# Nanobody mutants against a Pseudomonas HIT family protein

Target, a HIT family protein from Pseudomonas: MKIDPAFILHETEHWQLNHHLASRLPGYLMLGAKTPAHSLAHMPPAALAELGGLMAMTQRVMEAHLHPKWLYISRYGHMPGLPLHFHFIPVYDWVEQLFWRDERYRVLQ

Starting nanobody, numbered sequentially along the chain: QVQLQESGGGLVQAGGSLRLSCAASGNLSRFLSVGWYRQAPGKEREFVAAISVFRSTRYADSVKGRFTISRDNAKNTVYLQMNSLKPEDTAVYYCASVNRDYWGQGTQVTVSS

Backbone model:
């Protein structure tokens, strides 16, 4: 999937980290595979080797700059034409009580 | 409330250089990414360059090799160094928080033949 280059925060040979394209939740990030595989079981070993470090680095940056109360890392849906991707979803203190009603968290409902 | 303020625009001859600045009133790094966009009269706003907290940079094809984006977290400022300017670079330049809908008021850049 082609996205606005401004949304890309970091990129490796096998993965791309970008802002969520539609959400207005501050700091909601997507880590997407560049390979067309839709299952972790079918990912190239080189892509898998990068994944743990990228997830940890992403969480450290989000914690250092956003100070969320919680961070959810979730793999959702596998729409045709979309590569495998992980959602990095910050939950802030000010929205905790309205978590499931807030449109910025709709993807988790 | 965070505000973004552009400066450094002006009139310059083709082939010249300008450096634009985007100063934030709050902590710039909380946006994770800051970008420059431009809008010429009668055209839609277009992406120019962006930089993330990872220091990863992105450029529109039309400016690659001529423009350089950078950030100075100590000064809470993002810069756009524009070299080898062309008349088609004439536009109002905006800095913005990517994916957060925070925009500056813009600075005019005019490149004469």
């Amino acid at each position: 999937m082609k996205i606005d280059p401004a949304f890309i925060l970091h990129e490796t040979e096998h993965w791309q980290l970008n802002h969520h394209l539609a959400s207005r939740l501050p700091g909601y990030l997507m880590l997407g595979a560049k390979t067309p595989a839709h299952s972790l079981a079918h990912m190239p070993p080189a892509a898998l080797a990068e994944l743990g470090g990228l997830m940890a680095m992403t969480q450290r940056v989000m914690e250092a700059h956003l100070h969320p109360k919680w961070l959810y890392i979730s793999r959702y849906g596998h729409m045709p034409g979309l590569p495998l991707h992980f959602h990095f979803i910050p939950v802030y203190d000010w929205v905790e009580q309205l978590f499931w009603r807030d449109e910025r968290y709709r993807v988790l409902q | 409330q965070v505000q973004l303020q552009e400066s450094g625009g002006g009139l310059v001859q083709a082939g010249g250089s300008l450096r634009l600045s985007c100063a934030a009133s709050g902590n710039l790094s909380r946006f994770l990414s800051v970008g420059w966009y431009r809008q010429a009269p009668g055209k839609e706003r277009e992406f120019v360059a962006a930089i993330s907290v990872f220091r990863s940079t992105r450029y529109a094809d039309s400016v690659k090799g001529r423009f350089t984006i950078s950030r100075d977290n100590a000064k809470n400022t993002v810069y756009l160094q524009m070299n080898s300017l062309k008349p088609e670079d004439t536009a109002v330049y905006y800095c913005a928080s990517v994916n957060r809908d925070y925009w500056g008021q813009g600075t005019q850049v005019t490149v004469s033949s």

All structures and binding effects here were predicted by models, and experiments might show otherwise.

## 1. Positions 32 and 50

The starting binder, the first reference, received L to I at position 32 (CDR1) and A to K at position 50 (CDR2). L32 had packed against target L9, H19, L29, H65 and L66, and A50 against target A6. These mutations made for a far worse predicted binder, and the reference was kept. No reliable pose emerged. Isoleucine's branching near the backbone, or lysine's length and charge, may have spoiled the fit.

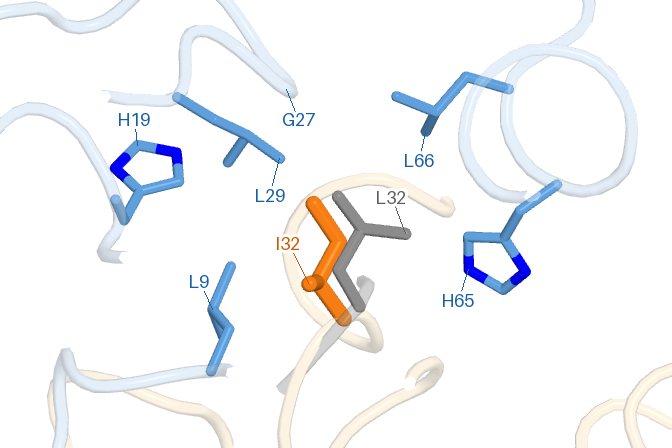
L to I at position 32, with the old side chain gray, the new one orange, and target residues including L9, H19 and L29 blue. In every panel, a dashed line is a polar contact in that particular model; the text counts only contacts that most of the models share.

## 2. Positions 32, 33 and 54

This mutant combined L to Q at position 32, S to T at position 33 and F to Q at position 54 (CDR2). Beside L32's hydrophobic contacts, S33 had hydrogen-bonded to target H19, while F54 lay against target L9, H10, L17, M57 and V61. The computed call was far worse, so none was retained. The binder could not be placed confidently, plausibly because polar amides suited these largely nonpolar surfaces poorly.

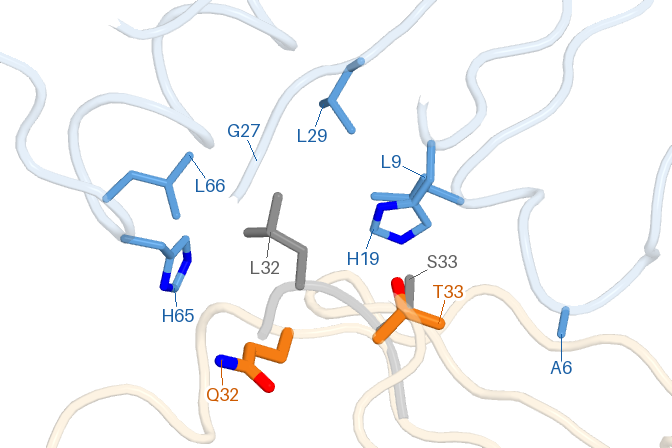
L to Q at position 32 and S to T at position 33, laid onto the reference pose near target L9, H19 and L29.

## 3. Positions 58 and 99

The binder was altered by R to K at position 58 (CDR2) and N to S at position 99 (CDR3). R58 had touched target P5 and I8 and formed a salt bridge with E11; N99 had touched target F7 and H19. The predicted grip tightened, and this mutant became the reference. K58 preserved arginine's contacts, S99 left F7 but hydrogen-bonded to H19, and binder V53 reached target V61. The new contacts may have helped, though neither mutation was tested alone.

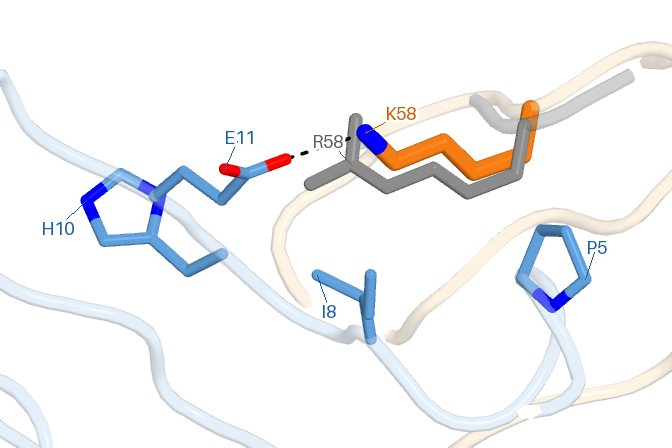
R to K at position 58, with target P5, I8 and E11.

## 4. Positions 52 and 54

Next came S to T at position 52 (CDR2) and F to G at position 54. S52 had hydrogen-bonded to the backbone of target L9, and F54 had covered the patch around target L17, M57 and V61. The pair made for a far worse modelled binder and was dropped. The pose was uncertain. Glycine probably left that patch bare, and threonine's extra methyl may have crowded the backbone bond.

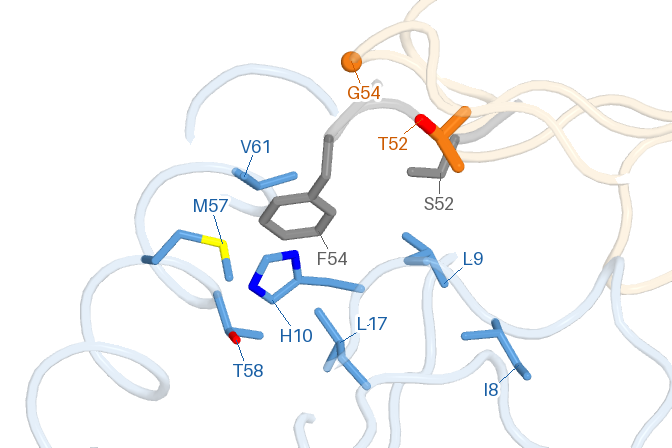
F to G at position 54 and S to T at position 52, with target L9, L17, M57 and V61.

## 5. Positions 32 and 98

The mutations were L to F at position 32 and V to T at position 98 (CDR3). In the reference, L32 touched target L9, H19, L29 and L66, and V98 touched target A6 and F7. The predicted verdict was far worse, and the reference stood. No dependable complex was obtained. The ring may have been too bulky, or threonine's hydroxyl unsuited to nonpolar neighbours.

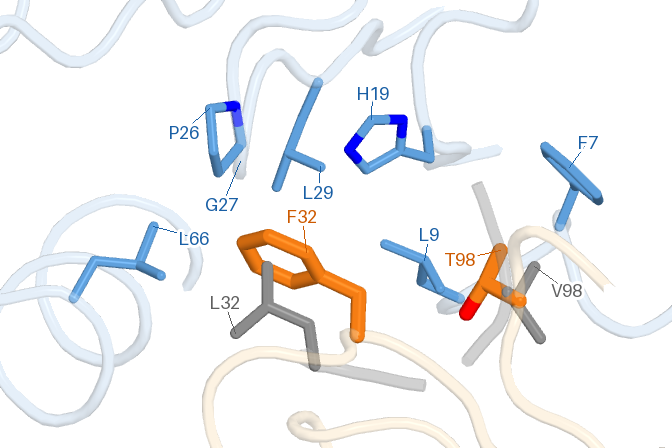
L to F at position 32 and V to T at position 98, with target F7, L9, H19 and L29.

## 6. Positions 33 and 100

The binder received S to Q at position 33 and R to G at position 100 (CDR3). S33 had bonded to target H19, and R100 had rested on target P26. Its computed grip loosened greatly, so both were discarded. Q33 instead hydrogen-bonded to the backbone of target A6 and I8, and G100 made no stable contact. Binder F54 gained target L29 and binder S56 bonded to target H10, but binder A50 lost A6. The new hydrogen bonds apparently did not offset the lost packing or glutamine's added bulk.

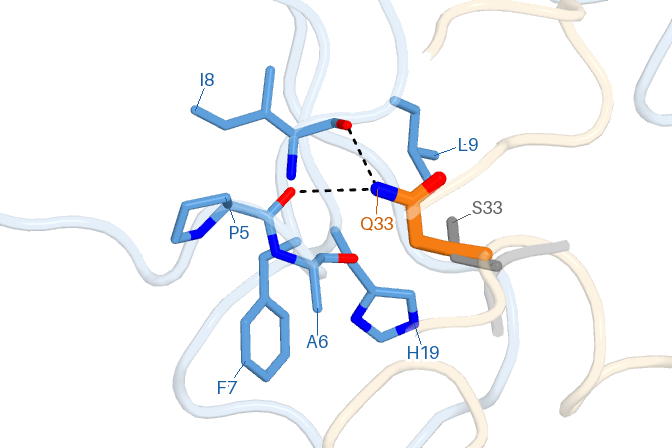
S to Q at position 33, with target A6, I8, L9 and H19.

## 7. Positions 30 and 98

This mutant carried R to E at position 30 (CDR1) and V to I at position 98. R30 had only grazed target H65 and L66, while V98 packed against target A6 and F7. The mutations made for a worse predicted binder and were not kept. E30 had no lasting contact, I98 touched F7 and H19, and binder framework residue F47 lost A6. Either the charge reversal or the reduced packing on A6 could have been responsible.

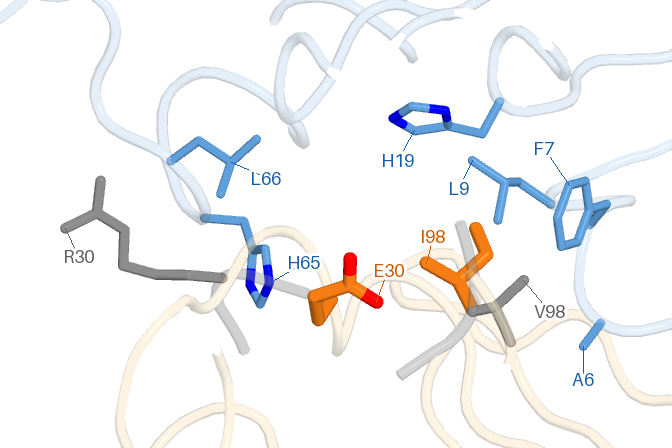
V to I at position 98 and R to E at position 30, with target A6, F7, H19 and H65.

## 8. Positions 33 and 58

S to L at position 33 was paired with K to F at position 58. The old residues had supplied the hydrogen bond to target H19 and the salt bridge to target E11, respectively. The modelled call was far worse, leaving the reference in place. No convincing pose was found. Phenylalanine could not pair with E11's charge, and leucine may have been too large beside H19.

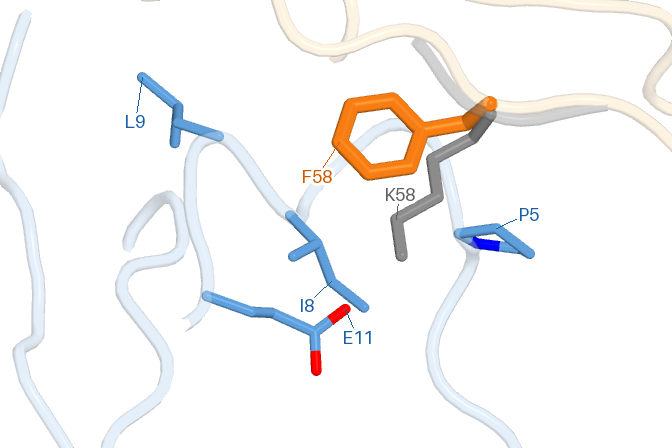
K to F at position 58, laid onto the reference pose near target P5, I8 and E11.

## 9. Positions 29 and 53

The binder was altered by S to I at position 29 (CDR1) and V to S at position 53 (CDR2). S29 had touched target H65, and V53 both V61 and H65, on a target helix. The predicted grip weakened sharply, and neither was carried forward. Placement on the target was unreliable. Serine at 53 may have given up useful nonpolar surface, or isoleucine at 29 may have crowded the helix.

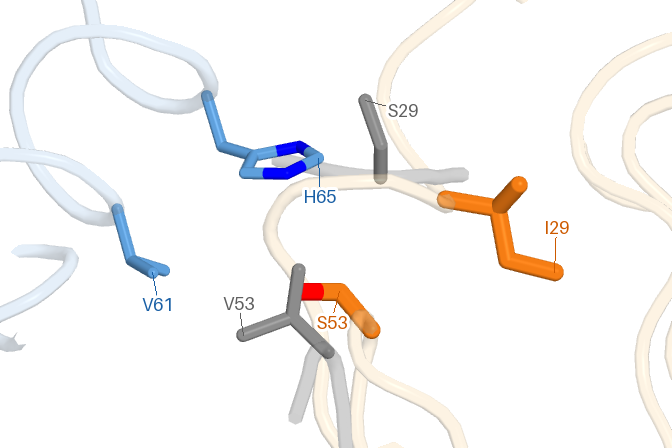
V to S at position 53 and S to I at position 29, laid onto the reference pose near target V61 and H65.

## 10. Positions 33 and 100

Here the mutations were S to G at position 33 and R to Y at position 100, whose old residues had contacted target H19 and P26, respectively. They made for an essentially unchanged predicted binder, and the reference was retained. G33 merely brushed target L9, while Y100 kept the P26 contact. The serine's hydrogen bond was either dispensable or compensated by tyrosine, since aromatic rings often pack well on proline.

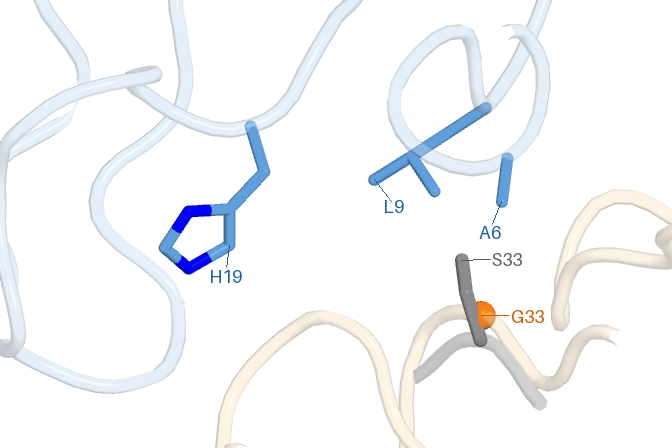
S to G at position 33, with target A6, L9 and H19.

## 11. Positions 29, 32 and 54

This mutant combined S to K at position 29, L to T at position 32 and F to I at position 54. S29 had touched target H65, while L32 and F54 covered hydrophobic patches sharing target L9. The computed call was far worse, and all were dropped. The model settled on no trustworthy pose. Smaller, branched side chains may have underfilled both patches, although the lysine could also have contributed.

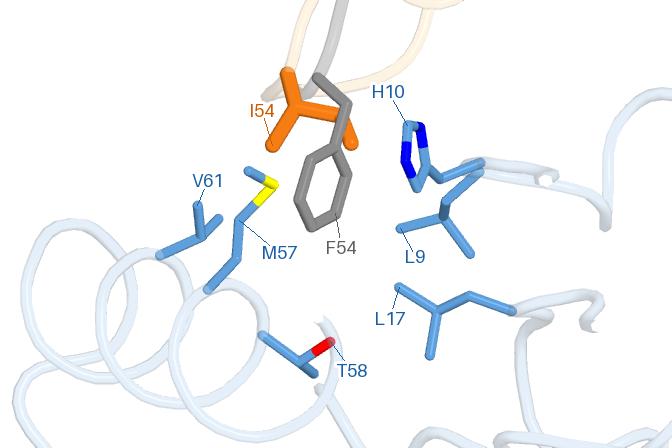
F to I at position 54, laid onto the reference pose near target L9, L17, M57 and V61.

## 12. Positions 54 and 99

The binder received F to Y at position 54 and S to K at position 99. F54 had occupied the patch around target L17 and M57, and S99 had hydrogen-bonded to target H19. Its predicted grip loosened, so the reference remained. Y54 kept phenylalanine's contacts, and K99 still touched H19 but bonded to the backbone of target S23. Binder L32 regained target H65, while binder V53 lost target V61. A hydroxyl in a nonpolar patch, or lysine's added charge, may have been costly.

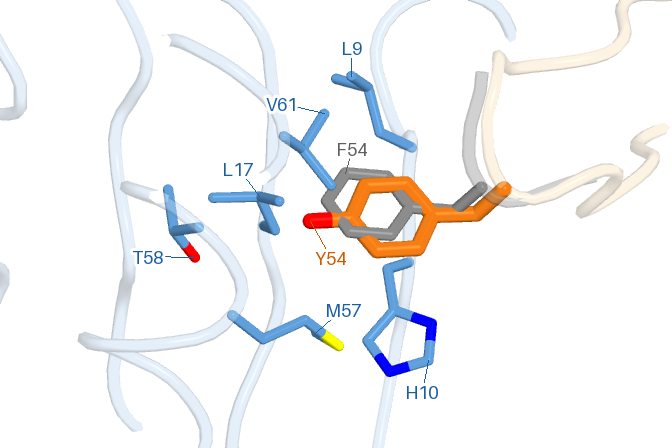
F to Y at position 54, with target L9, H10, L17, M57 and V61.

## 13. Positions 99 and 100

S to N at position 99 was combined with R to Y at position 100. S99 had bonded to target H19, and R100 had lain against target P26. The pair made for a better predicted binder, which became the reference. N99 packed on H19 without the hydrogen bond, and Y100 packed on P26. Target H65 gained a hydrogen bond from binder S29's backbone and packing from binder L32. Tyrosine against proline may have helped, but its share was not isolated.

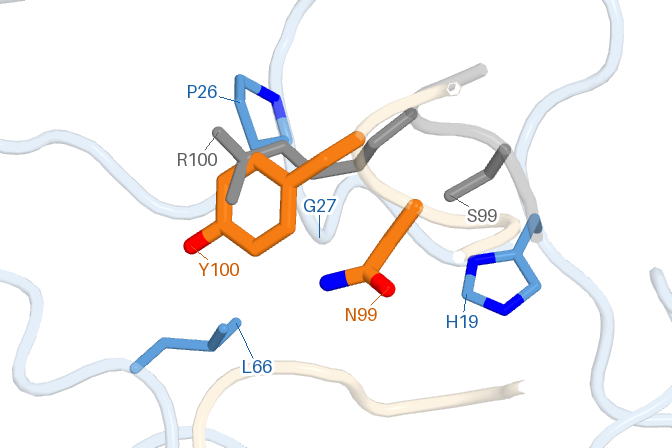
S to N at position 99 and R to Y at position 100, with the old binder laid onto the new pose near target H19 and P26.

## 14. Positions 29 and 30

The mutations were S to N at position 29 and R to M at position 30. S29's backbone had bonded to target H65, and R30 had skimmed H65 and L66. The predicted verdict was worse, and neither was adopted. N29 touched H65 without the bond, M30 remained marginal, and binder L32 lost H65. A looser fit of CDR1 against this helix was a plausible cause.

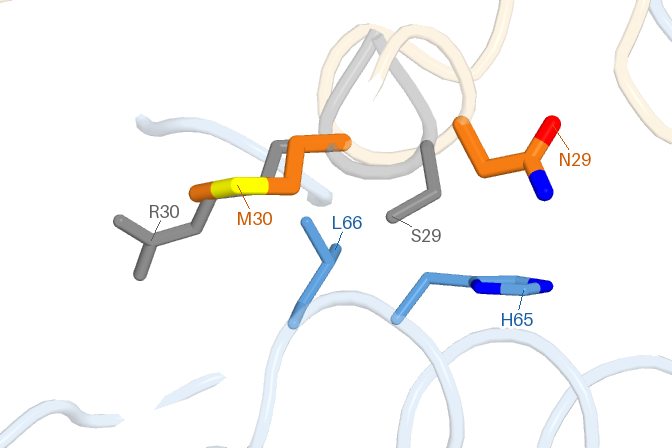
R to M at position 30 and S to N at position 29, with target H65 and L66.

## 15. Positions 32 and 98

The binder was altered by L to Y at position 32 and V to M at position 98. L32 had filled the site between target L9, H19, L29, H65 and L66; V98 had touched target A6, F7 and H19. The modelled grip loosened greatly, and the reference was kept. The pose shifted, leaving both new side chains with only glancing contacts. Binder L28 and F31 reached the target, but S29 and S33 lost their hydrogen bonds. The bulkier replacements probably displaced the binder.

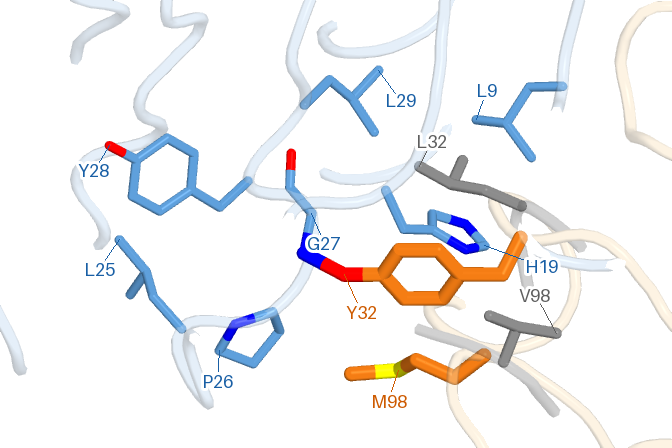
L to Y at position 32 and V to M at position 98, with target L9, H19, P26 and L29.

## 16. Positions 58, 98 and 99

This mutant carried K to R at position 58, V to I at position 98 and N to D at position 99. K58 had touched target P5 and I8 and paired with E11, V98 had touched target A6, F7 and H19, and N99 had touched H19. The mutations made for a better predicted binder and were all retained. Each residue kept its predecessor's partners, so the contacts did not explain the gain. Isoleucine's presence here suggested that it was not inherently harmful in mutant 7.

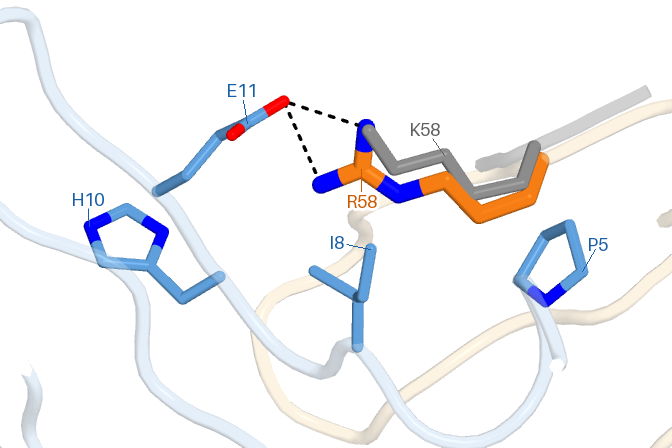
K to R at position 58, with target P5, I8 and E11.

## Best design and the target's preferences

Mutant 16 was the best overall, with a confidently modelled interface and far better predicted binding than the start. Its net mutations were V to I at position 98, N to D at position 99 and R to Y at position 100.

Final nanobody: QVQLQESGGGLVQAGGSLRLSCAASGNLSRFLSVGWYRQAPGKEREFVAAISVFRSTRYADSVKGRFTISRDNAKNTVYLQMNSLKPEDTAVYYCASIDYDYWGQGTQVTVSS

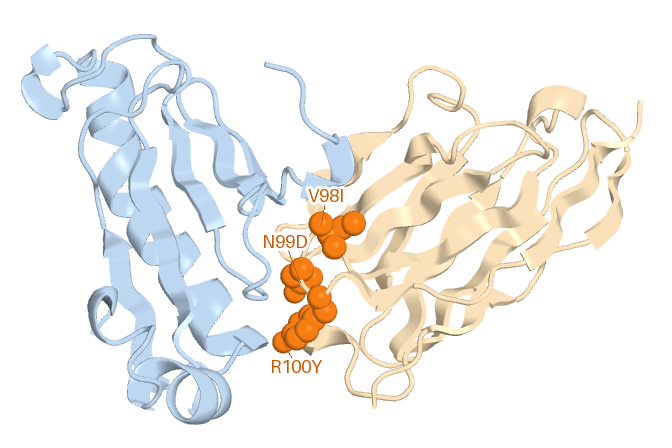
The whole final complex, with the target pale blue, the binder pale orange and side chains differing from the start as orange spheres.

The predictions favored keeping binder L32 and F54 on the hydrophobic patches around target L9. Every mutant that replaced either fared worse, although each carried other mutations too. Around them, the favored binder had S29 and V53 against target H65, S52 bonded to the backbone of target L9, and a small residue at 33 beside target H19. Its framework residues Y37 and F47 met target D4 and P5–A6, respectively.

The predictions also favored arginine or lysine at binder position 58 for target E11. In CDR3, they favored valine or isoleucine at 98 against target A6 and F7, a short polar or acidic residue at 99 against target H19, and tyrosine at 100 against target P26. They argued for avoiding polar or reshaped side chains at 32 and 54, added bulk at 29, 33 and 50, and loss of the positive charge at 58.